Review of a minibinder against an arthropod ERAP1-like C-terminal domain-containing protein

A tryptophan stands out from the last helix of the target, an arthropod ERAP1-like C-terminal domain-containing protein, of which the sequence below may be a single domain. The binding site ran along that helix and onto two neighbouring stretches of helix and loop. A 79-residue minibinder covered it with helices 1 and 3, nearby loops and a C-terminal tail.

Target sequence: MKRVLEFAMSDEVRSQDTVFVIISVAMTKVGRELAWNFLQENWQVLMERYQGGFLIARLVKSTTENFASEERAQELEAFFKEHPSPGTERTVQQSVETIRLNAEWLARDKDDIRAYLQSVCN

Starting binder: QKYSEGSMFQQLMRAARNIVRYLRQGRLEDAIREARAIHDAGVRRFAPDLPPPSEDASKKEVAAWMMEALGAYNPEILN

Modelled complex:
Amino acid sequence: MKRVLEFAMSDEVRSQDTVFVIISVAMTKVGRELAWNFLQENWQVLMERYQGGFLIARLVKSTTENFASEERAQELEAFFKEHPSPGTERTVQQSVETIRLNAEWLARDKDDIRAYLQSVCN
Amino acid sequence: QKYSEGSMFQQLMRAARNIVRYLRQGRLEDAIREARAIHDAGVRRFAPDLPPPSEDASKKEVAAWMMEALGAYNPEILN
């Protein structure tokens, strides 16, 4: 997955396609963490490439909104407080709220869902 | 509830809760319909090798499918 992200940033991939590659990586748990780390490490380059457009906001939303822990919500808040970006502020706020909501859904429903499904399969 | 609303995480968790409810109620056909709907709406994108449950899937097959979809999305849900 790291090699796919590095390739997506290369001259061989169109700028708009780079965003979709990163979003695709972010769909799984492992890829989601790699994509978020990649976004942080390359944030300046990504901002310069997409300069306040809809693609950078979409990238932020799509790489972060599917996290589901308070720790990740705080991590997002801290990172974007130190690296403010015009045009992404609302997207960051919405992702932080979504992550916290996801954490609440897990805390409420996870154990019941898991226990029931396992009982049916055994 | 509509699968176009909310993040993929939220849509998947809503579908999982509904499927569990239907299976508990003996409403297997509704559980299958829900599973096939969330597969089309999102599961096929993050688990392309996981086919939807068949229209004649058993309760056990639907439950196993739901566990596979959840695990593909975030294994922590199953811990």

All structures here were computed, and every gain or loss in binding is a prediction rather than a measurement. Each design was made from the reference, meaning the best binder up to that point, and compared with it. Changes are always in the binder, and residues of the target are labelled as such.

1. Q10R/E68R/N79Q scored level with the starting binder, which remained the reference. On helix 1, Gln10 had hydrogen-bonded to target Asn102, whereas Arg10 lay against target Leu101. Position 68 had no lasting contact in either form, and Gln79 kept the tail's backbone hydrogen bond to target Arg114.

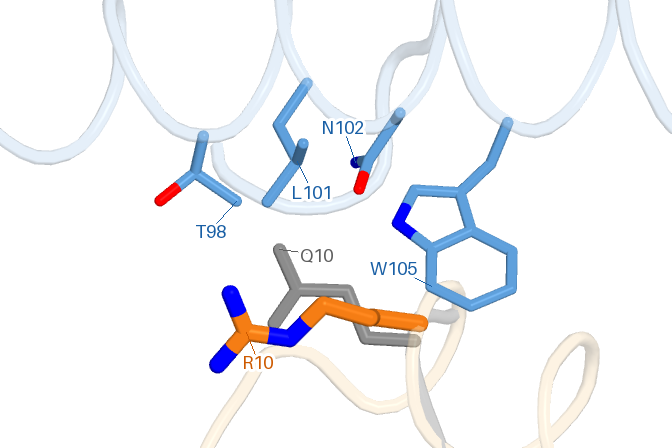
Q10R, with the old side chain in gray, the new one in orange, and target Thr98, Leu101, Asn102 and Trp105 in blue. These views use one predicted model apiece and draw its polar contacts as dashes; some don't hold up in repeat predictions, and the text doesn't count them.

2. M67L, on helix 3, was predicted to be tolerated, without a gain, and was not kept. Leucine rested against target Leu117 and Gln118 as methionine had, suggesting that either hydrophobic side chain could cover this patch.

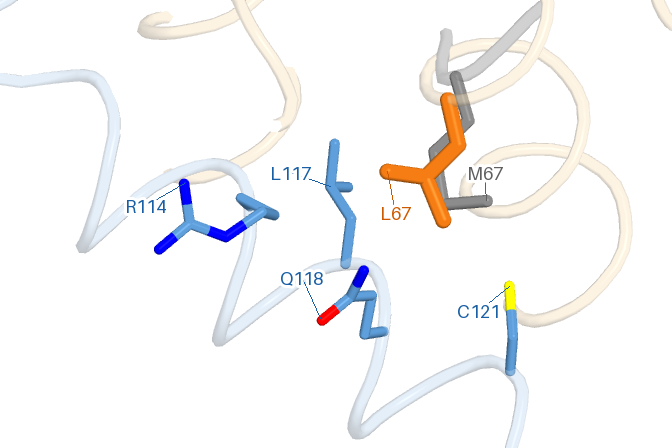
M67L beside target Arg114, Leu117, Gln118 and Cys121.

3. M8F, at the start of helix 1, left predicted binding about the same, and the reference stood. Met8 had only grazed target Met27 and Asn66, and the ring found no more than a glancing contact with the latter.

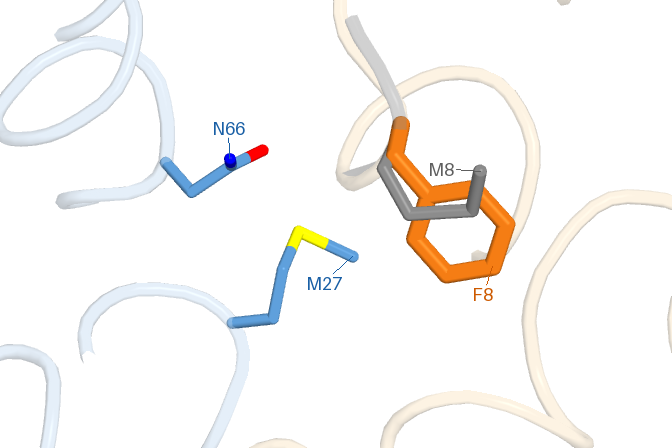
M8F with target Met27 and Asn66.

4. A72S, late in helix 3, scored alongside the reference and was set aside. Alanine had just reached target Thr28, and serine had no consistent partner, so there was apparently little at stake.

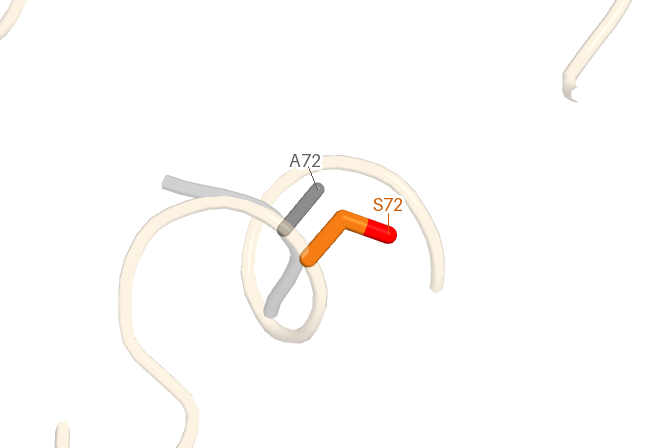
A72S, with no target residue near enough to be drawn.

5. L23Y/R24K/K59F was predicted to bind more weakly. On helix 1, Tyr23 kept leucine's contact with target Tyr116 and added target Val120, while Lys24 preserved the salt bridge to target Asp112. However, the hydrogen bonds that Arg24 and helix 3's Lys59 had made with target Tyr116 disappeared, and binder Val20 came away from target Ile113. The lost polar contacts may have outweighed the added packing, although no change was tested alone.

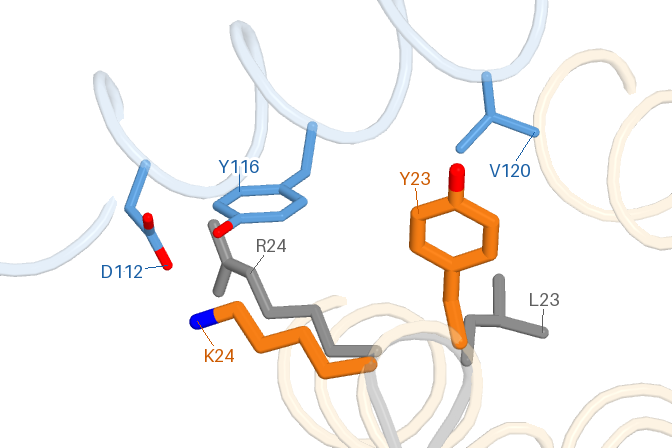
R24K and L23Y near target Asp112, Tyr116 and Val120.

6. M8F/M13F/A72R scored above the reference and replaced it, so all three changes were carried forward. On helix 1, Met13 had touched target Trp105 and Leu106; Phe13 kept both and extended to target Asp109, Lys110 and Ile113. Phe8 gained a backbone hydrogen bond to target Asn66, while Arg72 had no stable contact. Binder Arg17 also settled against target Asp109 and Ile113. Since M8F alone had been neutral, a broad ring at position 13 spanning successive turns of the target helix is the likeliest explanation, but the gain belongs to the combination.

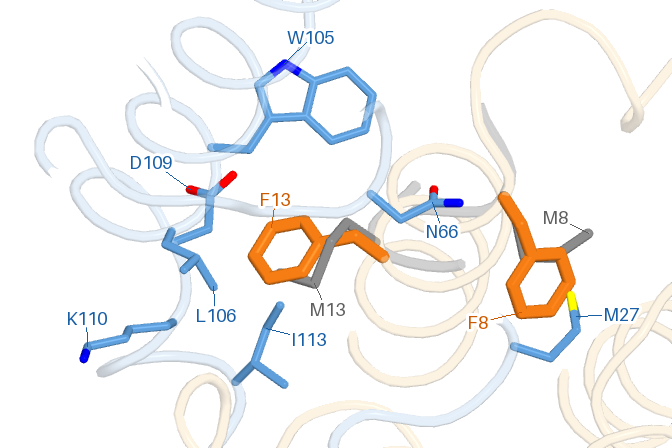
M13F and M8F with target Met27, Asn66, Trp105, Leu106, Asp109, Lys110 and Ile113.

7. Q10K was predicted to be damaging. Lysine stayed against target Trp105 but lost glutamine's hydrogen bond to target Asn102, where a neutral amide probably made the better partner. Arginine had lost that bond without a net penalty in design 1, perhaps because its contact with target Leu101 or the accompanying changes compensated.

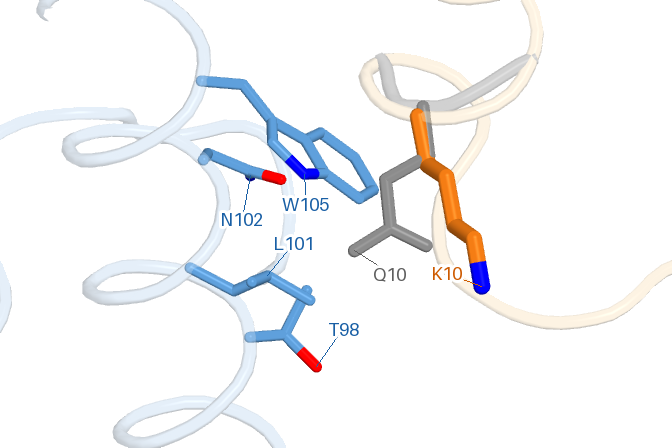
Q10K among target Thr98, Leu101, Asn102 and Trp105.

8. F46L, in a binder loop, made no clear difference to predicted binding and was not adopted. Both side chains leaned on target Met27, so this hydrophobic contact did not seem to require a ring.

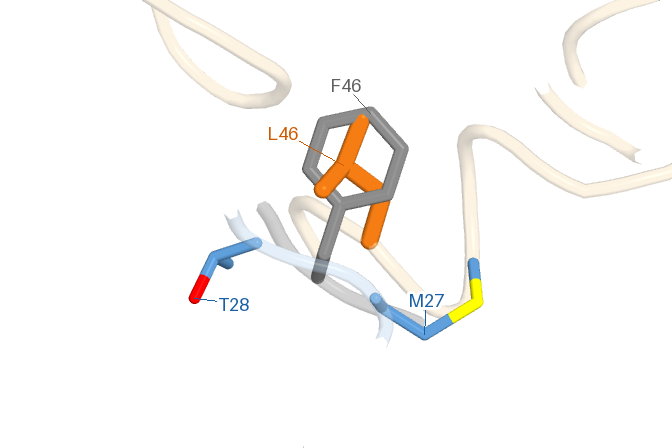
F46L next to target Met27 and Thr28.

9. F8Y/F13Y/L70M scored below the reference. Tyr13 hydrogen-bonded to the backbone of target Trp105 but gave up phenylalanine's contacts with target Leu106 and Lys110. Tyr8 added packing against target Met27, and Met70 on helix 3 sat more firmly on target Ile113 than leucine had. The hydroxyl may have pulled ring 13 out of position, though the three effects could not be separated.

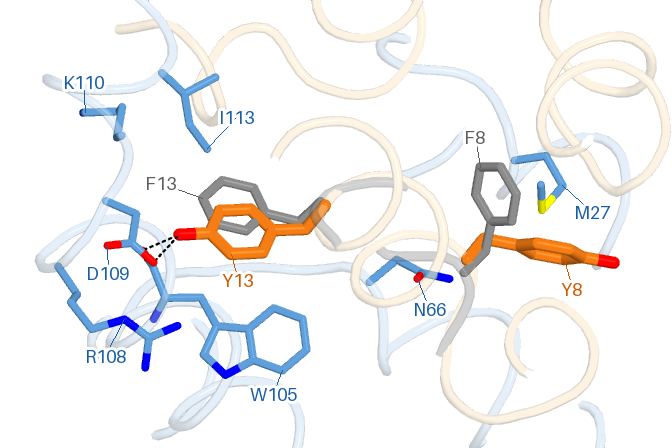
F13Y and F8Y with target Met27, Asn66, Trp105, Arg108, Asp109, Lys110 and Ile113.

10. L78I, in the tail, was predicted to be neutral, and leucine stayed. Both isomers merely brushed target Arg114, so moving the branch point had little contact to alter.

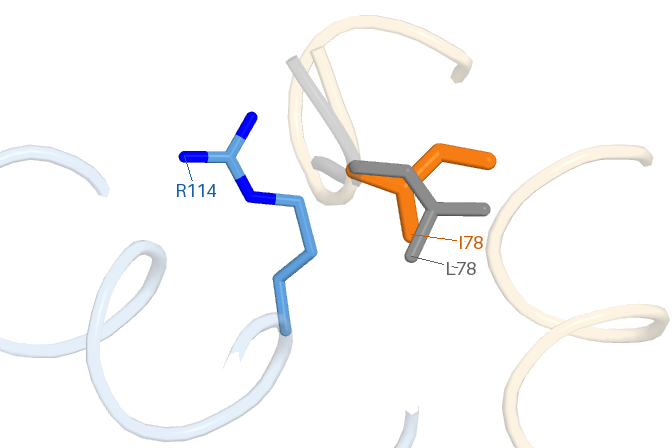
L78I beside target Arg114.

11. R14K/R72K/L78W weakened predicted binding. Lys14 on helix 1 met target Trp105 as arginine had, position 72 remained free of the target, and Trp78 turned a marginal contact with target Arg114 into proper packing. These contacts do not explain the decline.

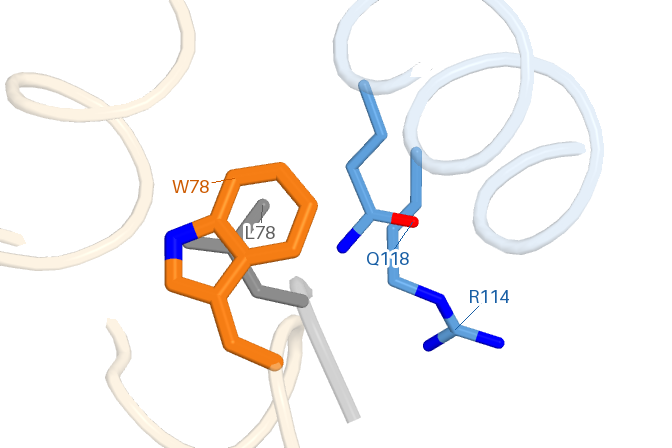
L78W with target Arg114 and Gln118.

12. S7Q/F9Y/G42V scored below the reference. Phe9, early in helix 1, had nestled among target Asn66, Ala68, Asn102 and Leu106, and tyrosine lost the last of these. In the loops, Gln7 exchanged serine's packing on target Glu65 for a backbone hydrogen bond, and Val42 lost glycine's faint contact with target Met27. A new salt bridge from binder Glu5 to target Arg58 did not rescue the design. A poorer fit of the more polar ring is one possible cause.

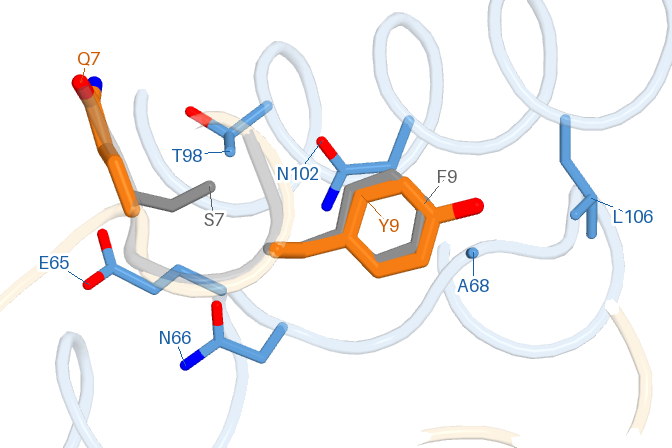
F9Y and S7Q among target Glu65, Asn66, Ala68, Thr98, Asn102 and Leu106.

13. F9L was predicted to bind more weakly. Leucine retained the backbone hydrogen bond to target Asn66 but no longer reached target Ala68 or Leu106, and binder Tyr73 lost its backbone pairing with target Lys29. Leucine was probably too small to fill the space. Like tyrosine, it gave up target Leu106, which points to a close match with phenylalanine's shape.

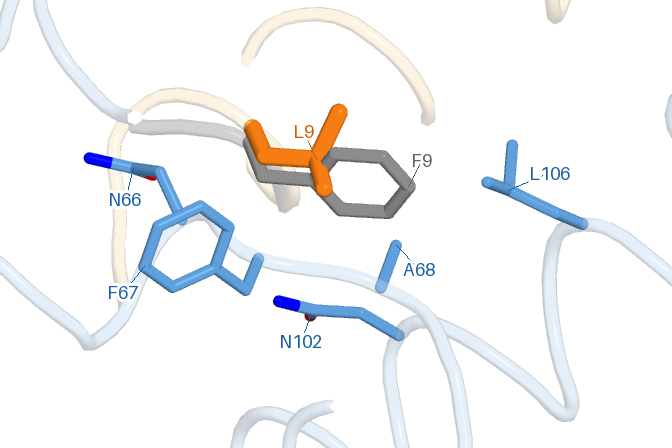
F9L with target Asn66, Phe67, Ala68, Asn102 and Leu106.

14. N74D, just beyond helix 3, was predicted to bind more tightly and became the reference. Asparagine had hovered at the edge of target Lys29 and Arg32; aspartate lay against that lysine and formed a salt bridge with it. The two side chains are nearly the same size, so a negative charge facing this basic patch is the likely reason. Binder Tyr73 also rearranged its contacts, and Leu78 came to rest on target Lys110 and Ile113.

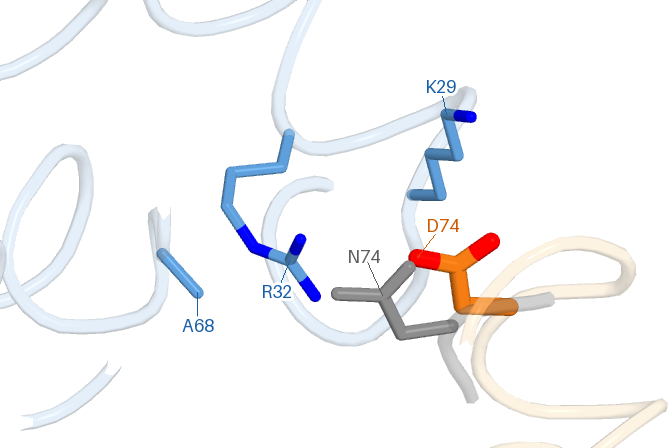
N74D near target Lys29, Arg32 and Ala68.

15. R72T scored on a par with the new reference, which kept its arginine. Only a fleeting contact with target Thr28 was lost, supporting the view from design 4 that this position contributed little directly.

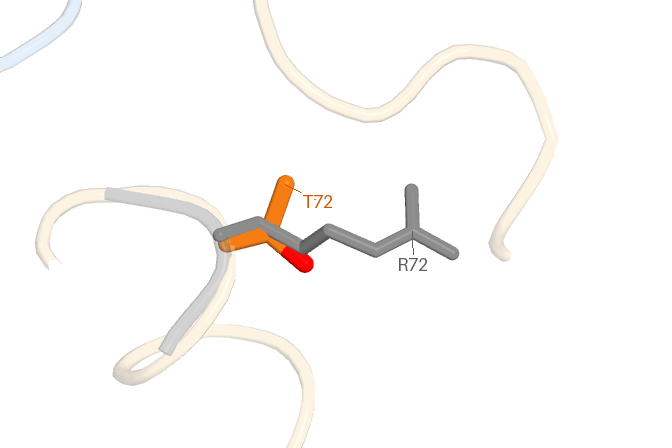
R72T, with no target residue within drawing distance.

16. F46M/A63I/L70Y scored far below the reference. Met46 preserved the contacts with target Met27 and Thr28. On helix 3, Ile63 added target Leu117 and Cys121 to alanine's contact with target Val120, while Tyr70 lost leucine's light touch on target Ile113 and Leu117. On helix 1, Arg17 left target Trp105, Val20 left target Ile113, and Arg24 lost its hydrogen bond to target Tyr116. Extra bulk on helix 3 may have disturbed how helix 1 sat, but no single change can be blamed.

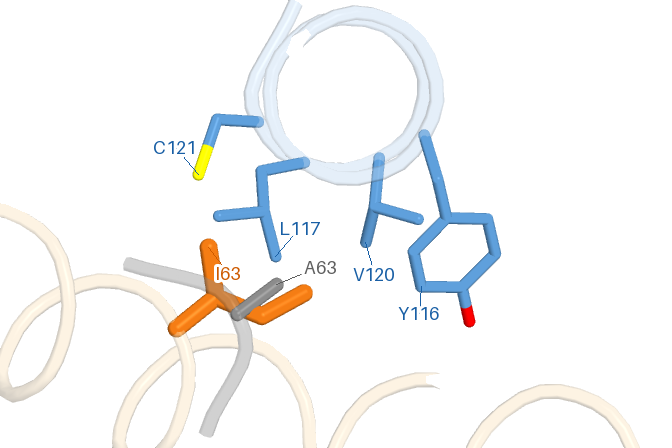
A63I with target Tyr116, Leu117, Val120 and Cys121.

17. F13M/D74N/E76K was predicted to be severely damaging. Met13 kept only target Trp105 from the ring's broad footprint. In the tail, Asp74 and Glu76 had both formed salt bridges with target Lys29; both bridges vanished, and Lys76 scarcely reached target Lys110. The result agreed with designs 6 and 14, although the cost of the charge reversal could not be separated from that of the two reversions.

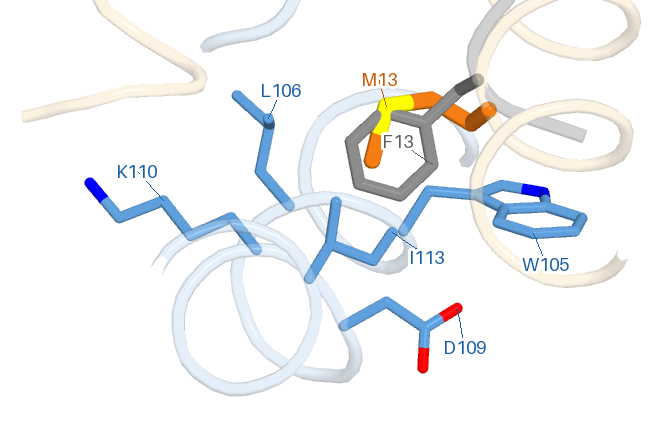
F13M among target Trp105, Leu106, Asp109, Lys110 and Ile113.

18. Q10H/R14L/K60V scored below the reference. His10 stayed on target Trp105 but lacked the hydrogen bond to target Asn102, much as Lys10 had. Leu14 lost arginine's contact with that tryptophan, and Val60 on helix 3 only skimmed target Cys121, where lysine had rested. The shorter side chains at 14 and 60 may have lacked the reach, and any of the three changes could have contributed.

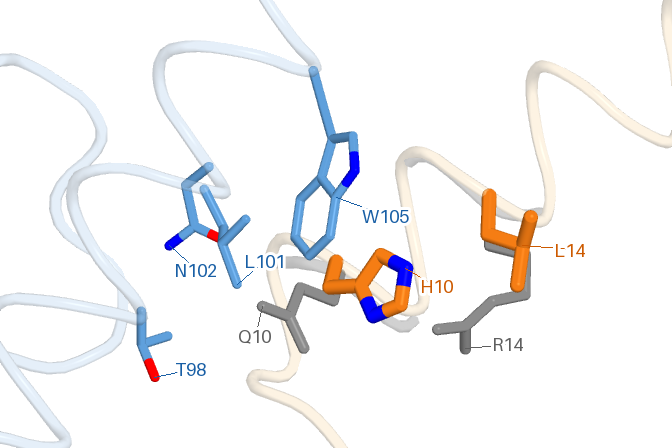
Q10H and R14L beside target Thr98, Leu101, Asn102 and Trp105.

19. F9L/K59P/R72N was predicted to bind more weakly. Leu9 lost the ring's contacts with target Ala68, Trp105 and Leu106. Pro59 gave up lysine's hydrogen bond to target Tyr116 and most of its contact with target Val120, while Asn72 had no regular partner. F9L had been unfavorable alone and probably accounted for at least part of the loss.

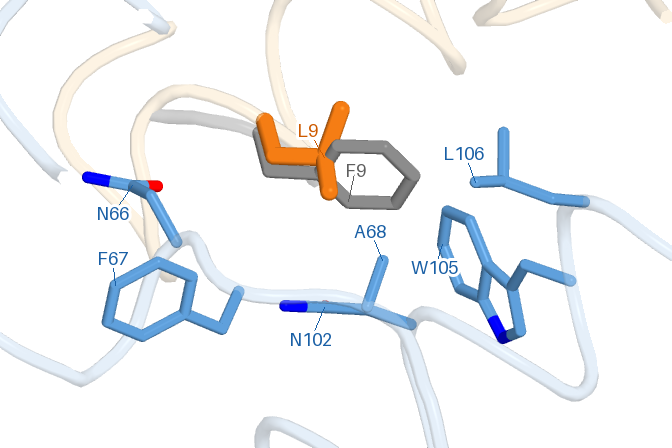
F9L among target Asn66, Phe67, Ala68, Asn102, Trp105 and Leu106.

The best binder was design 14, which carried M8F/M13F/A72R/N74D. It scored far above the starting binder, and its interface was predicted with confidence.

Final binder: QKYSEGSFFQQLFRAARNIVRYLRQGRLEDAIREARAIHDAGVRRFAPDLPPPSEDASKKEVAAWMMEALGRYDPEILN

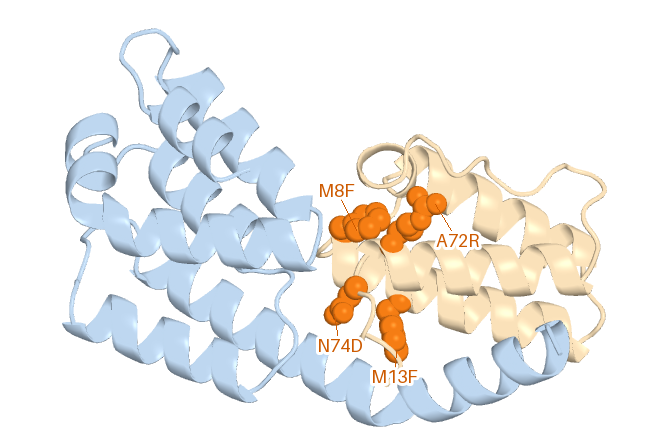
The final complex, with the target in pale blue, the binder in pale orange and the side chains that differ from the start as orange spheres.

For this target, the predictions favored two phenylalanines on binder helix 1. Phe9 fitted between the target loop carrying Asn66 and Ala68 and the target helix at Asn102, Trp105 and Leu106. Phe13 lay along that helix from target Trp105 to Ile113, although it was only ever changed together with other positions. Between the two rings, glutamine at 10 supplied an amide partner for target Asn102, and no replacement improved on it.

The predictions also favored an acidic tail opposite target Lys29, with Asp74 supported by a single change and Glu76 sharing the same partner. Elsewhere, the modelled interface used long basic side chains: Arg17 and Arg24 paired with target Asp109 and Asp112, and Lys59 hydrogen-bonded to target Tyr116. Hydrophobic Val20, Ala63, Met66 and Met67 covered the strip formed by target Ile113, Leu117 and Val120. Leucine was tolerated at 46 and 67, and position 72 appeared permissive.

The clearest changes to avoid were leucine at 9 and lysine at 10, each predicted to be damaging alone. Combined changes also argued, less directly, against tyrosine at 9 or 13, added bulk at 63 and 70, giving up the hydrogen bonds to target Tyr116, and stripping the tail of its negative charge.